# Nanobody variants against Colicin-D

Target, Colicin-D: MSMDLINLARRFSNSVVSAEAFADTYIAQWSNERDTDRLKHDETNISECASSIFVLADSFNPDANRRESELDEKHLKLEVQSTLRKFNLD

Starting nanobody (VHH): EVQLVESGGGVVQPGGSLRLSCAASGFTVSSYAMYWYRQAAGIERELIATISISGGTDYVDSVKGRFTISRDNSENTMYLQMNSLRAEDTGLYYCARMIRGPSGSFYWGQGTLVTVSS

Backbone model:
Amino acid sequence: MSMDLINLARRFSNSVVSAEAFADTYIAQWSNERDTDRLKHDETNISECASSIFVLADSFNPDANRRESELDEKHLKLEVQSTLRKFNLD
Amino acid sequence: EVQLVESGGGVVQPGGSLRLSCAASGFTVSSYAMYWYRQAAGIERELIATISISGGTDYVDSVKGRFTISRDNSENTMYLQMNSLRAEDTGLYYCARMIRGPSGSFYWGQGTLVTVSS
Repeated sequence: MSMDLINLARRFSNSVVSAEAFADTYIAQWSNERDTDRLKHDETNISECASSIFVLADSFNPDANRRESELDEKHLKLEVQSTLRKFNLD
Repeated sequence: EVQLVESGGGVVQPGGSLRLSCAASGFTVSSYAMYWYRQAAGIERELIATISISGGTDYVDSVKGRFTISRDNSENTMYLQMNSLRAEDTGLYYCARMIRGPSGSFYWGQGTLVTVSS
């Protein structure tokens, strides 16, 4: 469920998974939970955190030609870490 | 047109191994993030493995150390090597490719059935 997404984000925050693998997996897992109607079973705090991190993962671009609105690995990690702290899920 | 065709499913005893294949056409497998999902009867579909463009991987905890996702660019095929199979691994296995554009959209294969039974 969305705790699976939070735990994935925790692994990325702790450098257990690469940024590219994190972002690709997060988007796929989030989409699957949406498509199988599992997102609505979460507590509001967890749901809001997971949605906020989805926006970050969706904005990640590992390519040096990334747009100004896109995140590199360093900034993705900082933003994910900050989001987890904001929701007390770090 | 993008097409994904899974194969390699079958009946195997617990502790056994299978290798699933996902033959791709209409795109190059190394140019996209690709995924394996599975669905057991009466249970919602589950993401089990990811391979990114650069070759980075991730797995759901229940298959870590037992399953390996890989690809062979010369055959334009993705694989799932499944070792130490358990009854709970029984299900329909799908490969998927991410669609560029709106995030969260995927092309899907038809699925290949894996049955782990004594």

The site is mostly helical. Its core runs from target E20 to N32, followed by R34, T36 and R38, with R11, a loop at V17 and S18, and a stretch from F54 to D63 nearby. In the starting design, the binder's CDR2 loop meets target R11, E20, D24 and T25, CDR1 lies against D24 and A28, and CDR3 reaches I27, A28, R34 and D58. Binder framework residues Y37, E44, R45 and L47 cover the surface from target A28 to R38.

All structures and binding effects described here are computed predictions rather than measurements. Residues are numbered sequentially along each chain, not by an antibody scheme. Each trial edits the template, meaning the best design so far, and is compared with it.

## Trial 1: T50L

Predicted affinity decreases sharply with T50L. In the template, CDR2 residue T50 rests against target D24 and T25 and hydrogen-bonds to T25. With leucine, the binder has no reliably predicted placement, so its contacts cannot be read. Leucine is larger than threonine and has no hydroxyl, which suggests that it both crowds the helix and gives up the hydrogen bond. The template keeps T50.

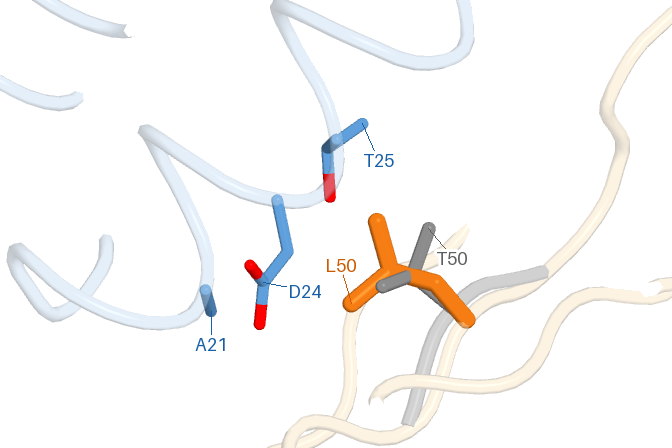
T50L laid onto the earlier design's pose, with the old side chain in gray, the new one in orange and target A21, D24 and T25 in blue. Only one of the repeated predictions is pictured each time, with dashes for its possible hydrogen bonds; the discussion ignores those that don't recur across predictions.

## Trial 2: G56S

G56S is expected to help. Glycine at this CDR2 position only grazes target A21, whereas serine hydrogen-bonds to S18 in the target loop. Other contacts shift too: the backbone of binder I53 gains a hydrogen bond to target E20, binder D58 packs against target V17 instead of T25, and binder G104 loses its backbone bond to target R34. The gain may come from the new serine bond, a better seating of CDR2, or both. G56S joins the template.

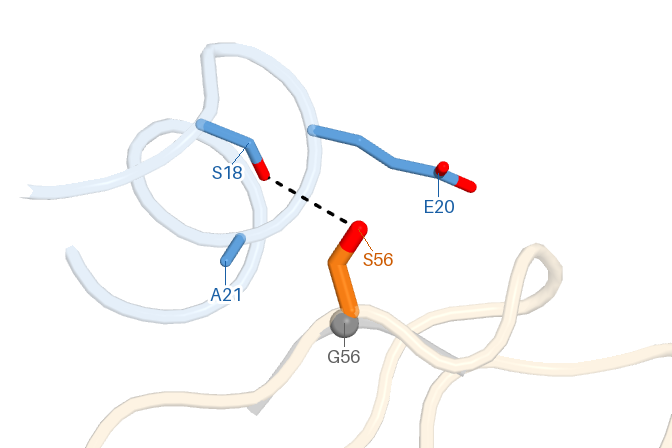
G56S with target S18, E20 and A21.

## Trial 3: G104H

Predicted affinity is higher with G104H. In the template, this CDR3 glycine makes only marginal contact with target S31 and R34. Histidine packs against target I27 and F54, hydrogen-bonds to target D58, and uses its backbone to bond to S31 and R34. Elsewhere, binder T50 loses its packing on target D24. A flat ring with polar nitrogens plausibly suits a patch where hydrophobic side chains lie beside a carboxylate. The template becomes G56S+G104H.

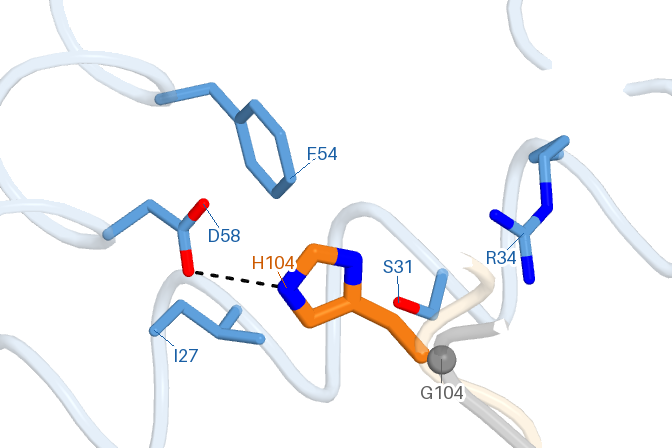
G104H with target I27, S31, R34, F54 and D58.

## Trial 4: S103G

S103G leaves predicted affinity about the same. In the template, CDR3 residue S103 bonds to target R34 through its backbone, and glycine does likewise, so the serine side chain seems dispensable. A backbone hydrogen bond from binder R45 to target R38 disappears without evident cost. The edit is not carried forward.

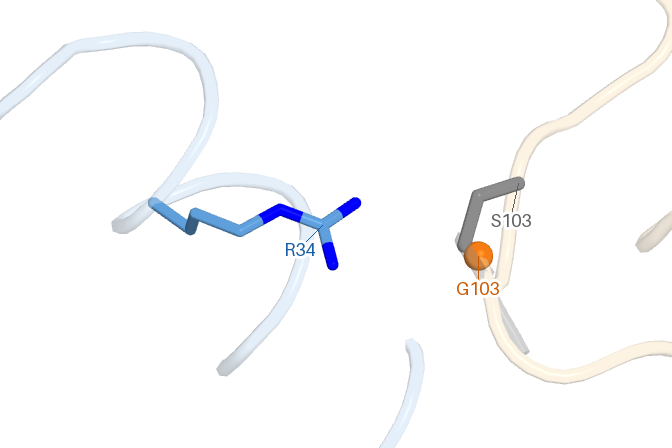
S103G with target R34.

## Trial 5: S52I

S52I is predicted to be very harmful. CDR2 residue S52 sits against target E20 and hydrogen-bonds to its backbone and to target D24. The isoleucine variant cannot be placed on the target with confidence. Its branched hydrocarbon side chain can make neither bond and is probably too bulky this close to the helix. S52 stays.

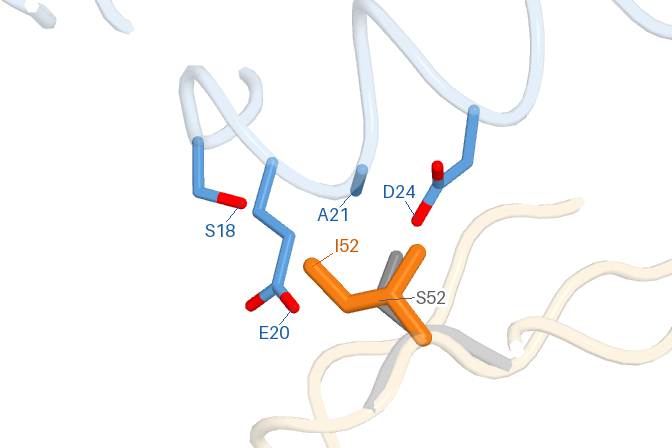
S52I laid onto the earlier design's pose, with target S18, E20, A21 and D24.

## Trial 6: S56I

With S56I, predicted affinity is much lower. The edit removes the hydroxyl that bonds to target S18, and no dependable binding geometry emerges. One possible reason is that isoleucine, which branches right beside the backbone, fits this part of CDR2 poorly. This trial alone cannot separate that effect from the lost bond. The template retains S56.

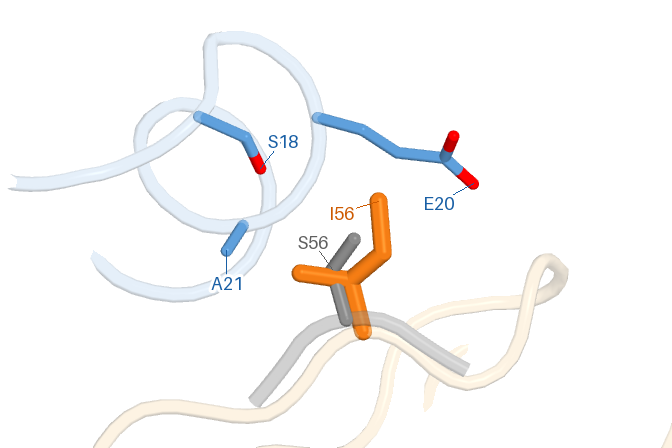
S56I with target S18, E20 and A21.

## Trial 7: I53R

Predicted affinity increases with I53R. Binder I53, in CDR2, contributes a backbone hydrogen bond to target E20. Arginine preserves it and adds a salt bridge to D63 in a target loop. The long, positive side chain apparently takes advantage of an acidic partner that isoleucine leaves unused. The template is now I53R+G56S+G104H.

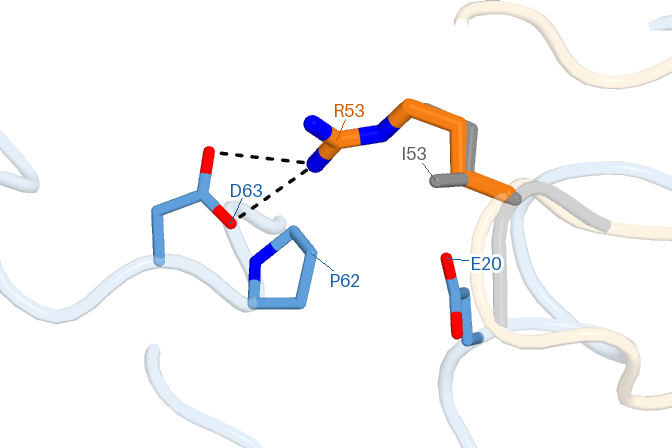
I53R with target E20, P62 and D63.

## Trial 8: Y59F

Y59F is predicted to be harmless, with no clear gain. Tyrosine and phenylalanine at this CDR2 position both just brush target R11. The hydroxyl that distinguishes them appears to do little for the interface, and the template keeps Y59.

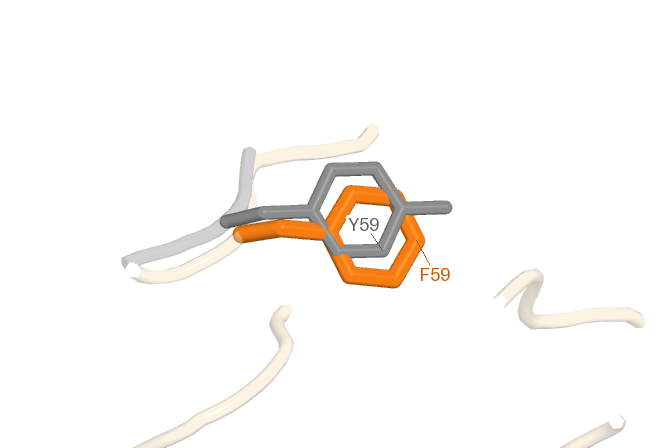
Y59F, with no target residue close enough to be drawn.

## Trial 9: S56K

Predicted affinity is essentially unchanged by S56K. Lysine packs against target S18 in place of serine's hydrogen bond, while binder E44 loses its packing on target T36. Position 56 can therefore do without that bond and can hold a long side chain. Flexible lysine may compensate through packing, which would make isoleucine's shape or hydrophobicity the likelier problem in trial 6. S56 remains in the template.

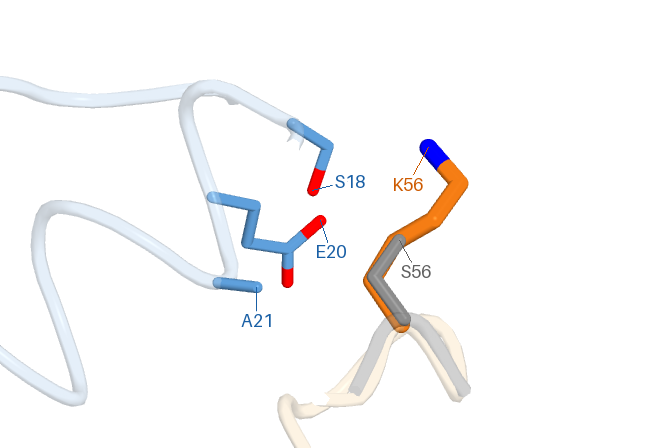
S56K with target S18, E20 and A21.

## Trial 10: R53Y

R53Y is expected to hurt badly. Binder R53 has a salt bridge to target D63 and a backbone hydrogen bond to target E20. Tyrosine loses both and only skims target E20 and D24. A neutral ring cannot replace the charge pairing, and the missing backbone bond suggests that it also disturbs how CDR2 sits. R53 is retained.

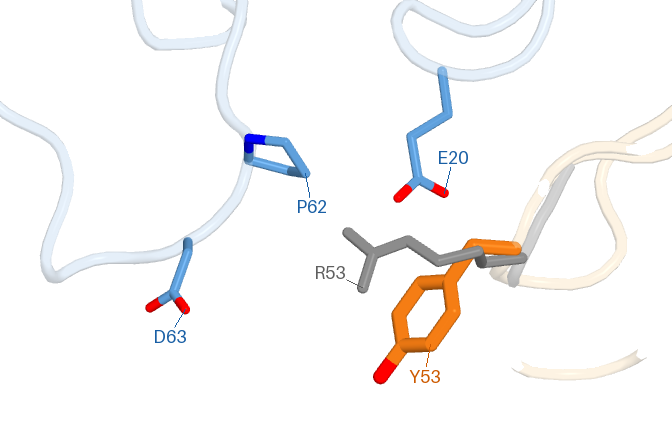
R53Y with target E20, P62 and D63.

## Trial 11: S105L

S105L makes little difference to predicted affinity. CDR3 residue S105 has only a glancing contact with target R34, and leucine finds no consistent partner. The added hydrophobic surface apparently lies outside the interface. The template is unchanged.

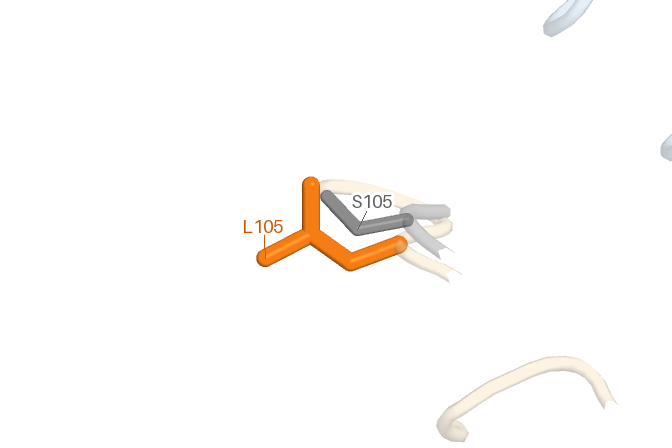
S105L, with no target residue near enough to be drawn.

## Trial 12: S54R

S54R is expected neither to help nor to hurt. CDR2 residue S54 bonds to target E20 through both backbone and side chain. Arginine keeps the backbone bond, packs against target E20 and P62, and forms a salt bridge with target D63. However, the serine hydroxyl bond is gone, as is the backbone bond from binder R53 to E20. The gains and losses may cancel, especially since D63 already has R53 as a partner. The template keeps S54.

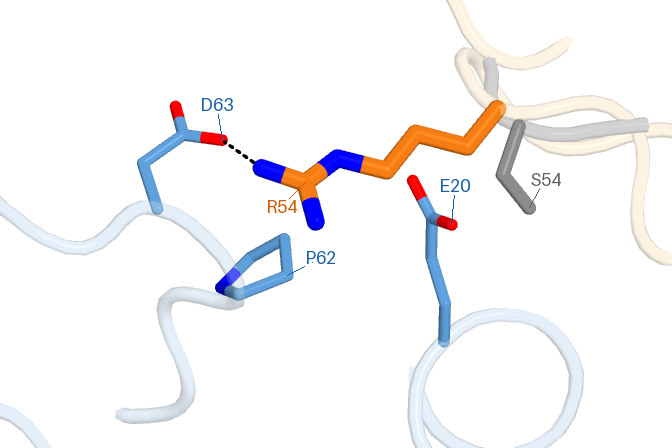
S54R with target E20, P62 and D63.

## Trial 13: D58G

D58G in the binder brings a large decrease in predicted affinity. This CDR2 aspartate forms a salt bridge with target R11 and packs against target V17. Glycine does neither, making only faint contact with target A21 and T25, and the bond from binder S56 to target S18 also disappears. The aspartate probably anchors this end of CDR2, and may offset the positive charge of binder K64 near R11. Binder D58 stays.

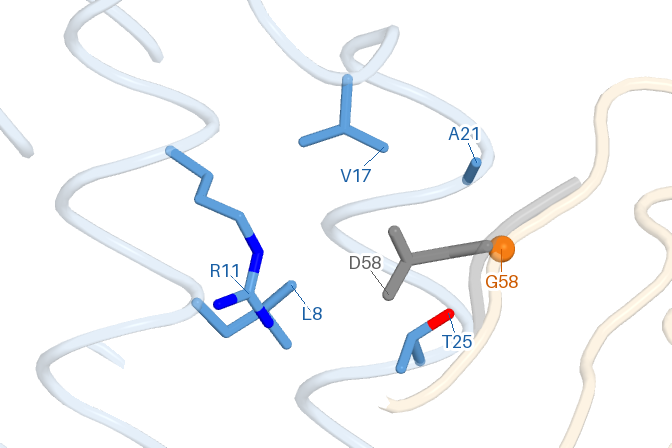
Binder D58G with target L8, R11, V17, A21 and T25.

## Trial 14: S52M

Predicted affinity is far lower with S52M. Methionine lacks the hydroxyl through which binder S52 engages target D24 and the E20 backbone, and the variant's position on the target is uncertain. Since methionine is flexible and unbranched, branching alone is unlikely to explain the earlier S52I result. The edit is set aside.

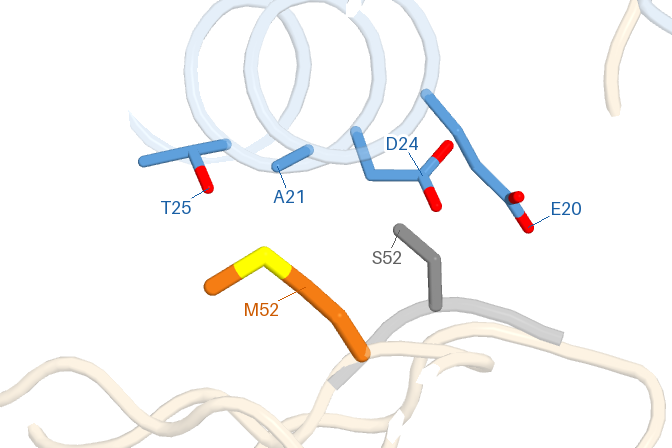
S52M with target E20, A21, D24 and T25.

## Trial 15: S52F

S52F is expected to hurt severely. A large ring replaces the serine that bonds to target E20 and D24, and again no trustworthy complex is predicted. All three replacements at binder position 52 are both larger and less polar than serine, so crowding and lost hydrogen bonds remain equally plausible causes. The template keeps S52.

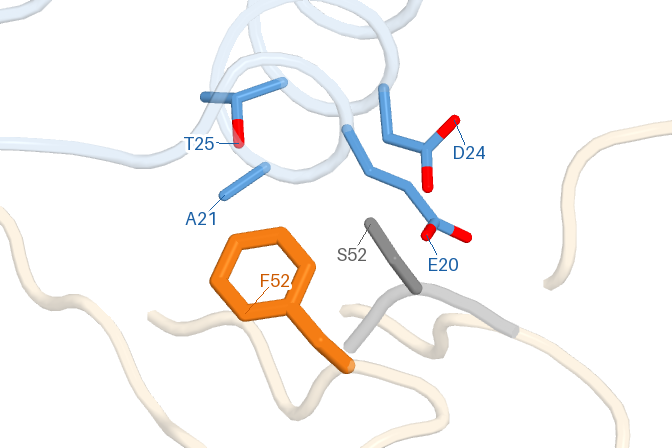
S52F with target E20, A21, D24 and T25.

## Trial 16: Y35K

Y35K is predicted to be highly harmful. CDR1 residue Y35 lies across target D24 and A28 and hydrogen-bonds to the D24 backbone. The lysine variant yields no reliable arrangement from which to read contacts. Although D24 is acidic, a flexible positive chain seems a poor substitute for a broad ring with a precisely placed hydroxyl. Y35 is retained.

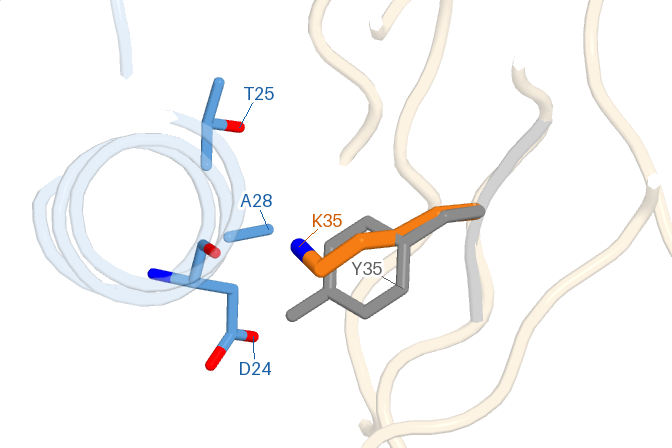
Y35K laid onto the earlier design's pose, with target D24, T25 and A28.

## Final design: I53R+G56S+G104H

The best design overall: EVQLVESGGGVVQPGGSLRLSCAASGFTVSSYAMYWYRQAAGIERELIATISRSGSTDYVDSVKGRFTISRDNSENTMYLQMNSLRAEDTGLYYCARMIRGPSHSFYWGQGTLVTVSS

Its predicted affinity is much higher than that of the starting nanobody, and its interface is modelled with confidence.

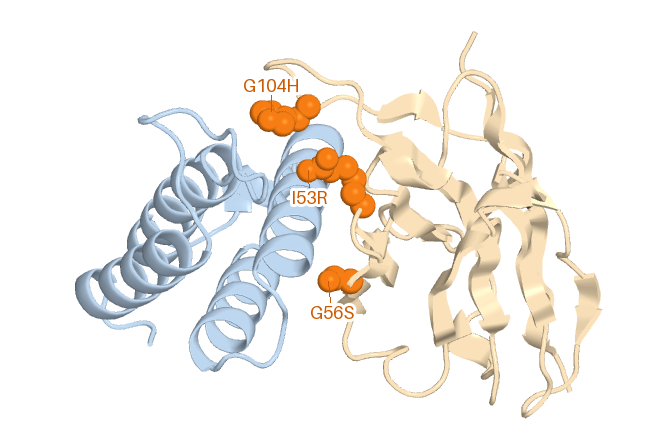
The whole final complex, with the target in pale blue, the binder in pale orange and the side chains of binder R53, S56 and H104 as orange spheres.

## What this target wants from a binder

The predictions favor a polar CDR2 with complementary charges at either side: arginine at binder position 53 for target D63, and aspartate at binder position 58 for target R11. Close to the helix, they favor small hydroxyl side chains, with binder T50 bonding to target T25 and binder S52 to target E20 and D24. At binder position 56, beside target S18, serine is preferred to glycine, and lysine does about as well.

Rings are favored at two places. Binder Y35 covers target D24 and A28, and binder H104 combines packing on target I27 and F54 with a hydrogen bond to target D58. Binder A33, Y37, E44, R45, L47, M98 and F106 also line the modelled interface, but no trial tests them.

The predictions argue against larger nonpolar side chains at binder positions 50 and 52, isoleucine at 56, tyrosine at 53, glycine at 58 and lysine at 35. Positions 54, 59, 103 and 105 each tolerate the one replacement tried, without a predicted benefit. The favored edits reach an additional target partner while preserving the hydrogen bonds to target E20, D24 and T25.